The starting design was a 68-residue minibinder modelled against a SecDF P1 head subdomain domain-containing protein from the Rhizobium/Agrobacterium group. All structures and outcomes were computed rather than measured, with binding predicted from a model's score for the interface.

Target sequence: MKAILLASVLFVTSVLPLHAERLEVFSAEVKGDSQNGSHGVVVRFSPAAGQILERLTRENIGRTVHLELNGRAVLSPKVTAPITNRYIFLSDLSADLAERLASDIMKAGAIEMIVPGPAPAQQ

Starting design: DEEFERFKELGRQFVEKLKKENPDAEFKEYFFELWDDEDNGLVILFFLKIKFPDGSISYYSDSHYAKV

Structure prediction before any mutation:
């Protein structure tokens, strides 16, 4: 009855590289959608961040990636195709939440994208 | 206006193709107009949210710059 030995596994530092990229935001705008009865935030990234977004989505097709704001995931999609422009939509929000989220995004000036990354064996 | 309707029709055709390929998935599509201050022009946006039967969610995004 020595399940405590599992703790020794937690200090193994042989870690796959977490790949996080800062995506600079140019604008975040609340949009209502009467067809769906909800609100959301359209985020426009800088052109350079758009290229990073396209690369990271292309490299991680079939994987779940995370978009984080101030250390908290705001979207965790499964990637099925590259995003080849510099826009995303954060959907299915109340009007109040959409306004708060857009304000918080603009205060941060960026969204972090966390991916599993490519295999580190490019040596 | 006519560019917007044309872009929406292409987006709807794309969604219809995906529905045939994924008959058990749920689809939500979104079309917006946005003013692009950098180019002093209108951008037309298409977003697609896809919920697959296994519970995973995918997003698709496309845009078209319209001259004003």

The binder laid three strands against the target's strands and adjoining loops. Its first two strands covered target V42, Y87 and F89, with salt bridges to target R44, R86 and D92 around them. The third ran along the target's L75 to N85 stretch. Each variant was compared with the parent, the best design up to that point. Substitutions always refer to the binder.

D36P+F47M+S63N altered all three strands. D36 had formed salt bridges with target R44 and R86, F47 had rested against target V42, Y87, I88 and F89, and S63 against target N85. The variant was far inferior by the score and had no reliable pose. Proline in a strand, the lost charge or the lost aromatic ring could each have contributed.

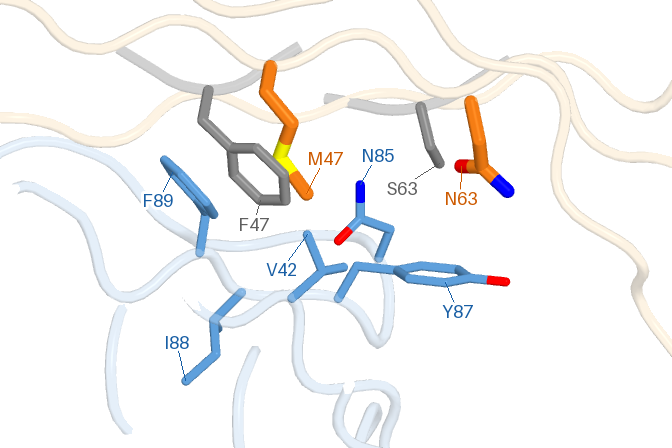
F47M and S63N near target V42, N85, Y87, I88 and F89, with old side chains in gray, new ones in orange and target residues in blue. Only one of the repeated predictions is pictured each time, with dashes for its possible hydrogen bonds; the discussion ignores those that don't recur across predictions.

Y59I replaced a third-strand tyrosine that lay against target L75 and P77. It proved superior by the score and became the parent. Isoleucine kept both contacts and added target I83, suggesting that a branched aliphatic side chain fitted this hydrophobic patch better than the ring.

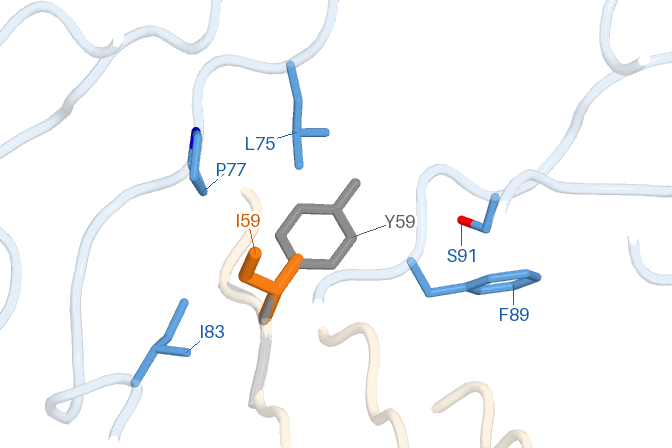
Y59I with target L75, P77, I83, F89 and S91.

K49D+I57V+I59Q changed that position again, along with K49, which bonded to target S91 and D92, and I57, whose backbone paired with that of target K78. The score was essentially unchanged, and the parent stayed. D49 kept the hydrogen bond to target S91 without the D92 salt bridge, and V57 kept the backbone pairing. Q59 left the hydrophobic patch to contact target F89 and hydrogen-bond to its backbone, which may have offset the loss.

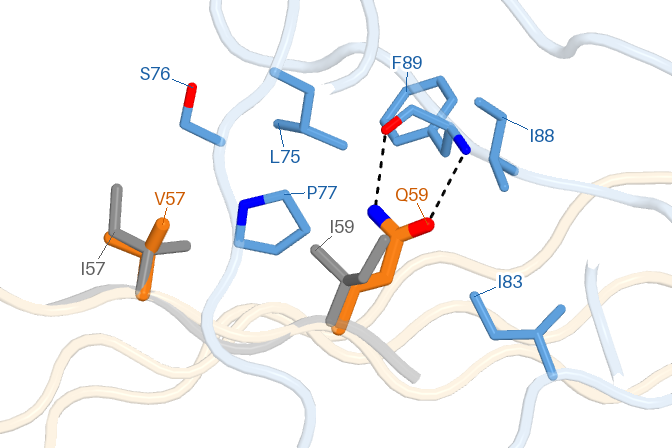
I59Q and I57V with target L75, S76, P77, I83, I88 and F89.

I57V was next tested alone, shortening the residue paired with target K78. It scored level with the parent and was not retained. The hydrogen bond persisted, as expected for a contact made through the backbone.

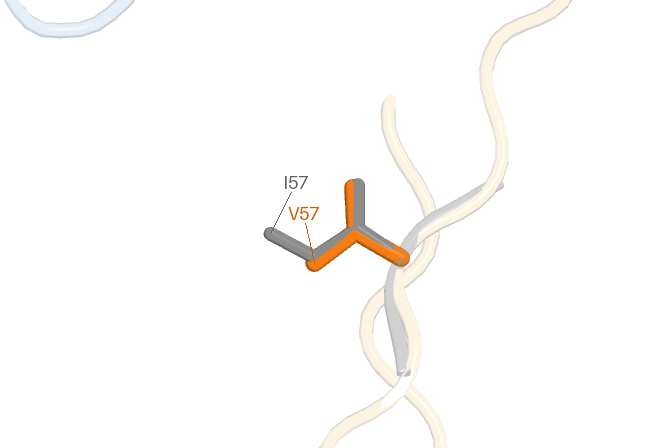
I57V, with no target residue near enough to be drawn.

S61P replaced a third-strand serine that hydrogen-bonded to target N85 and the backbone of target Y87. By the score it was far inferior, and the model could not place the binder with confidence. Proline has neither a hydroxyl nor a backbone NH, so it probably removed these bonds and may have distorted the strand.

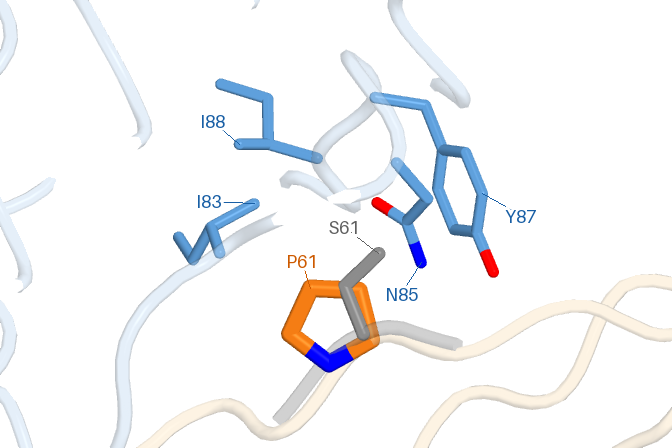
S61P with target I83, N85, Y87 and I88.

In E38D+L45Q+Y65F, the loop residue E38 had touched target F26 and formed a salt bridge with target R86. L45 had packed against target Y87, and Y65 had hydrogen-bonded to it. This variant was far inferior and yielded no dependable pose. Losing both a hydrophobic neighbor and a hydrogen-bond partner of target Y87 was a plausible cause, though no substitution was isolated.

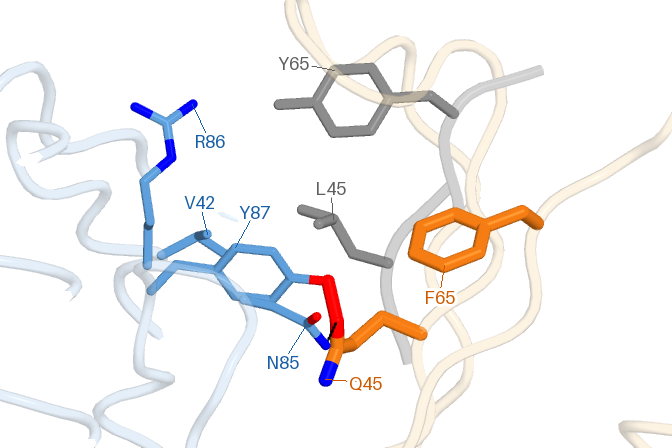
L45Q and Y65F with target V42, N85, R86 and Y87.

E38D+F47L+I59V shortened the same glutamate and two hydrophobic residues: F47, on the target's V42 and Y87 to F89 surface, and I59, on target L75, P77 and I83. The score ranked it inferior to the parent. D38 preserved the glutamate's contacts, but L47 reached only target F89 and V59 lost target I83. Binder E33 also lost its backbone hydrogen bond to target K31. Reduced hydrophobic coverage was the likeliest explanation.

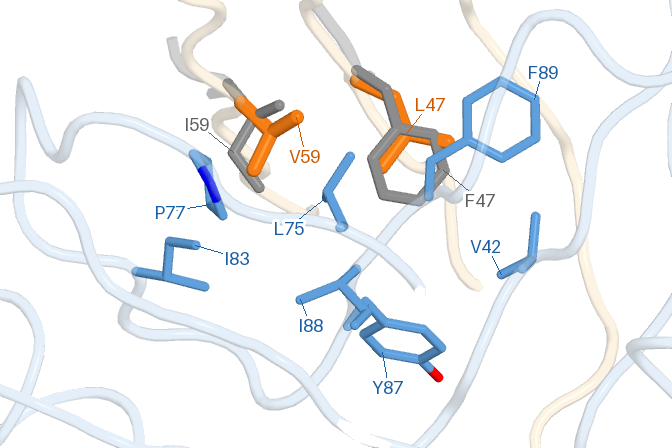
I59V and F47L with target V42, L75, P77, I83, Y87, I88 and F89.

E29P+K49D+D62K changed E29, which had no stable target contact, K49, which bonded to target S91 and D92, and D62, which only grazed target N85. The combination was superior by the score, and all three substitutions passed into the new parent. P29 and K62 remained peripheral, D49 held only the bond to target S91, and binder Y60 gained a hydrogen bond to target T80. These contacts did not clearly explain the gain, and K49D had already appeared in a neutral variant.

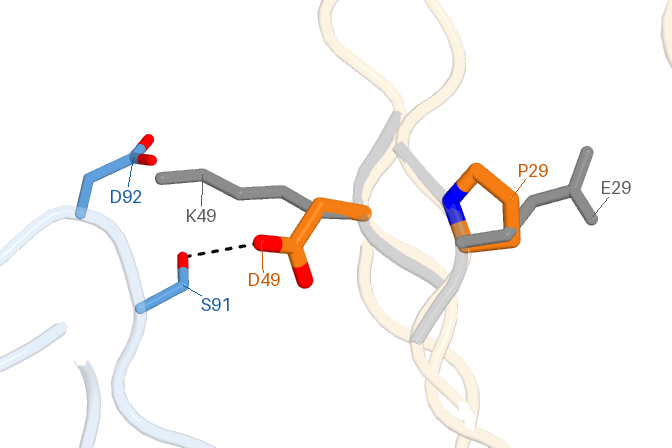
K49D and E29P with target S91 and D92.

V43E put an acid in place of a second-strand valine lying against target Y87. The score barely moved, and the parent was kept. E43 still packed against the tyrosine and added a hydrogen bond to it. However, binder D36 lost its bonds to target R86 and Y87, and binder E38 left target F26, so gains and losses may have cancelled.

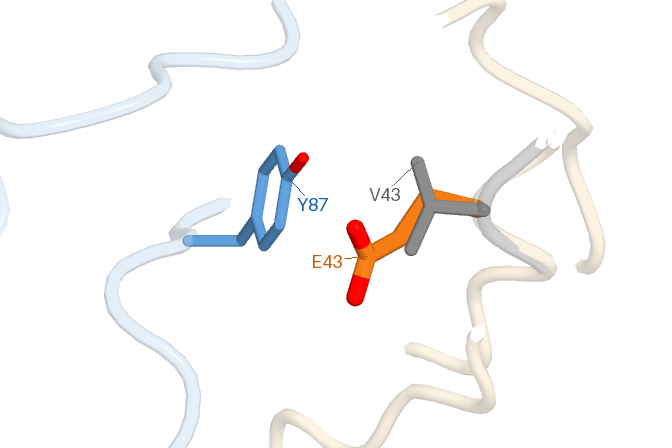
V43E beside target Y87.

R12Y+N22Y+S61P combined changes at helix residue R12 and loop residue N22, neither in stable contact with the target, with replacement of the serine bonded to target N85 and Y87. The result was far inferior by the score. Neither tyrosine engaged the target. P61 leaned on target I83 and Y87 without the serine's hydrogen bonds, and binder Y60 lost its bond to target T80. Given its effect alone, S61P was the probable cause.

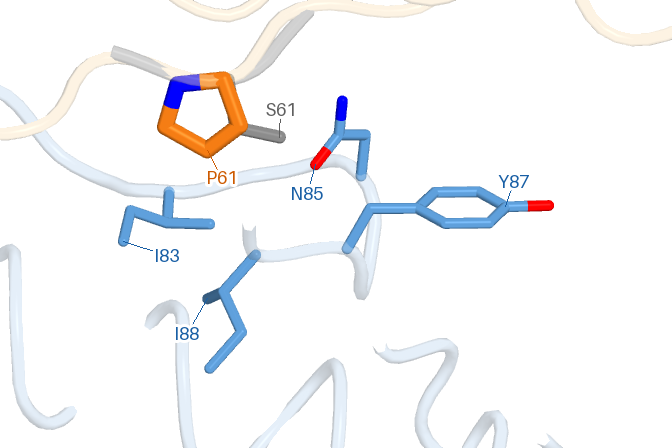
S61P with target I83, N85, Y87 and I88.

E38G+S56N+S58N removed the side chain that met target F26 and R86 and changed two third-strand serines. S56 had only brushed target K78, while S58 had hydrogen-bonded to its backbone and touched target T80. This variant scored inferior to the parent. G38 made no lasting contact, N58 kept only target T80, and binder E33 and D36 lost bonds to target K31, R86 and Y87. New contacts from binder P29 and Y30 to target N36 apparently did not compensate.

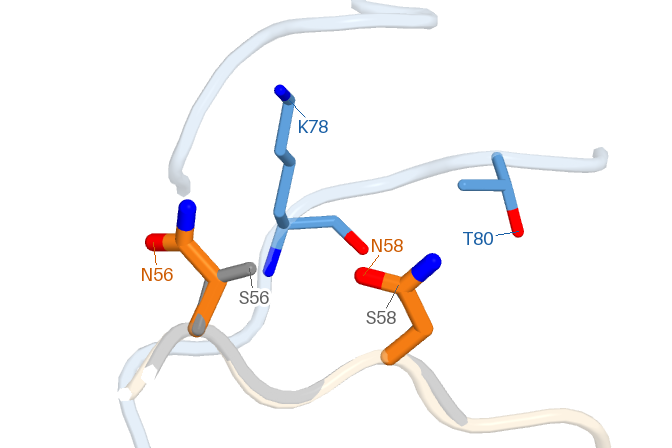
S58N and S56N with target K78 and T80.

F47L+Y60H+S63M replaced the central phenylalanine over target V42 and Y87 to F89, the tyrosine at target T80 and A81, and the serine at target N85 and Y87. It was far inferior by the score, with no trustworthy pose. Leucine offered less surface and methionine could not replace the serine's hydroxyl, so several contacts may have weakened at once.

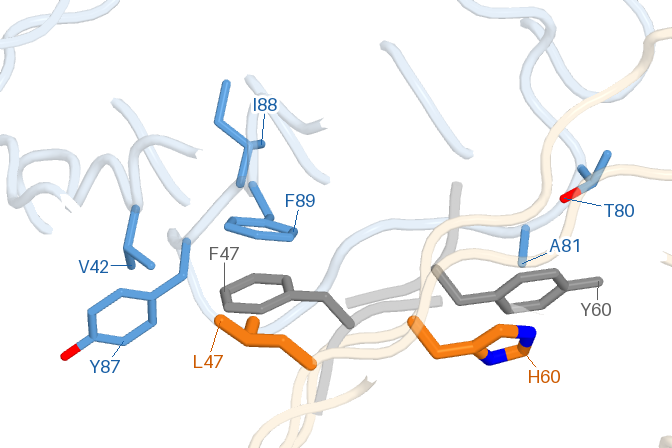
F47L and Y60H with target V42, T80, A81, Y87, I88 and F89.

Y30R+D36L+L45F involved the first two strands. Y30 had covered target D33, F89 and S91, D36 had engaged target R44, R86 and Y87, and L45 had also met target Y87. The score placed the variant far below the parent, and its pose was unresolved. Losing an aromatic contact, removing an acid beside two arginines and crowding target Y87 were all possible causes.

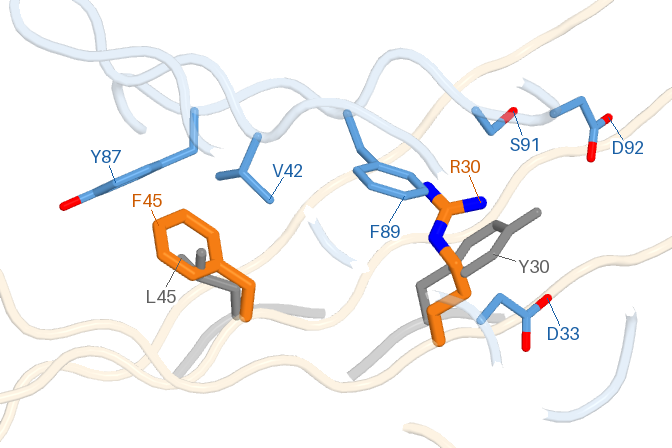
Y30R and L45F, overlaid on the earlier design's pose, with target D33, V42, Y87, F89, S91 and D92.

I57V was tested again on the current parent, where I57 still paired with the backbone of target K78. The two designs were comparable by the score, and isoleucine was kept. The pairing again survived, indicating that the extra methyl group mattered little.

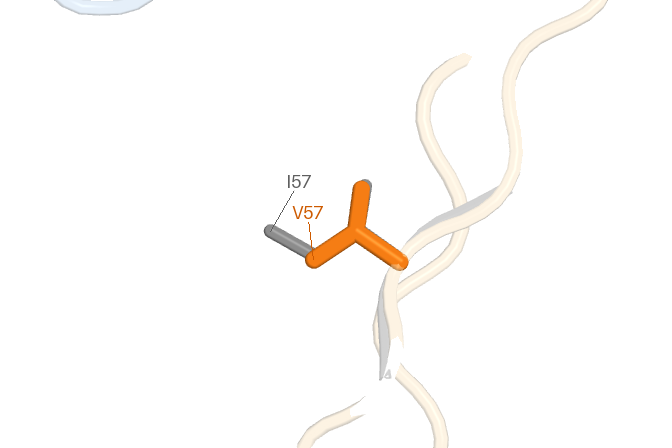
I57V, with no target residue within drawing range.

E33D shortened a first-strand glutamate that made a backbone hydrogen bond to target K31. By the score, the variant was far inferior. D33 of the binder formed a salt bridge with that lysine in place of the backbone bond. Binder W35 gained contacts with target E29, V42 and R44, while binder Y30 lost target D33 and binder D36 lost its bonds to target R86 and Y87. Aspartate is less suited to strands than glutamate and may have shifted this one.

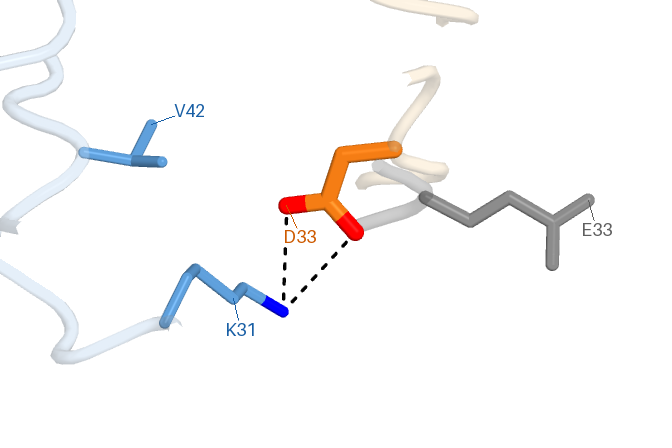
E33D with target K31 and V42.

L34Y+F47I+Y60M enlarged L34, which lay just within reach of target E29, K31, V42 and R44. It also replaced F47, over target V42 and Y87 to F89, and Y60, at target T80 and A81. The variant was inferior by the score. Y34 hydrogen-bonded to target S27 and packed against target E29, R44 and Y87, but I47 retained only target F89 and M60 made little contact. The backbone bond from binder E33 to target K31 also disappeared. These losses probably outweighed the new tyrosine's contacts.

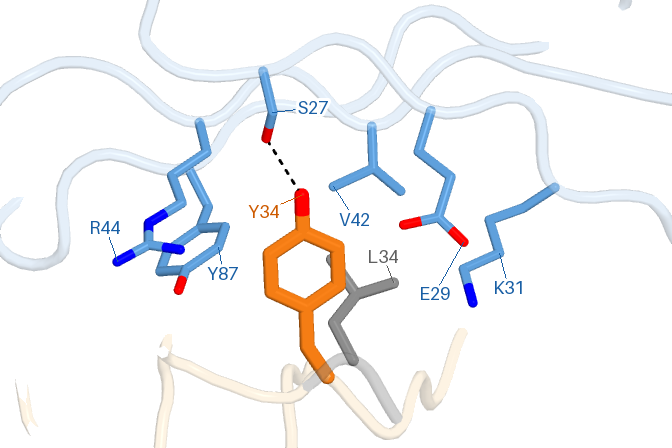
L34Y with target S27, E29, K31, V42, R44 and Y87.

The best design overall was E29P+K49D+Y59I+D62K. It was far superior to the starting design by the score and had a confidently predicted interface.

Final design: DEEFERFKELGRQFVEKLKKENPDAEFKPYFFELWDDEDNGLVILFFLDIKFPDGSISIYSKSHYAKV

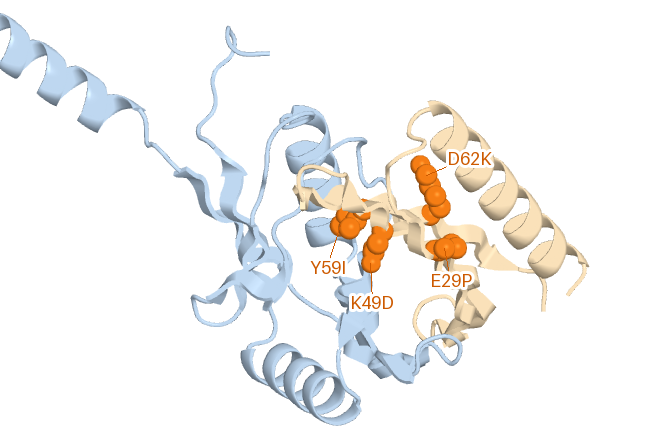
The final complex, with the target in pale blue, the binder in pale orange and side chains that differ from the start as orange spheres.

The predictions favored broad hydrophobic coverage of target V42, Y87 and F89, supplied by binder Y30, F32, L45 and F47. Every variant that replaced F47 was inferior, although each carried other substitutions. Isoleucine at binder position 59, filling the target's L75, P77 and I83 patch, gave the only gain traceable to one substitution, though glutamine was tolerated there in combination.

Around this core, the favored design kept acids at binder positions 36 and 38 facing target R86, small hydroxyl side chains at 58, 61 and 63 along target K78, N85 and Y87, and a tyrosine at 60 beside target T80. The evidence for most of these came from combined substitutions. Binder position 57 accepted isoleucine or valine, position 43 accepted valine or glutamate, and position 49 did not need a salt bridge to target D92. The clearest changes to avoid were S61P and E33D, each of which alone sharply reduced predicted binding.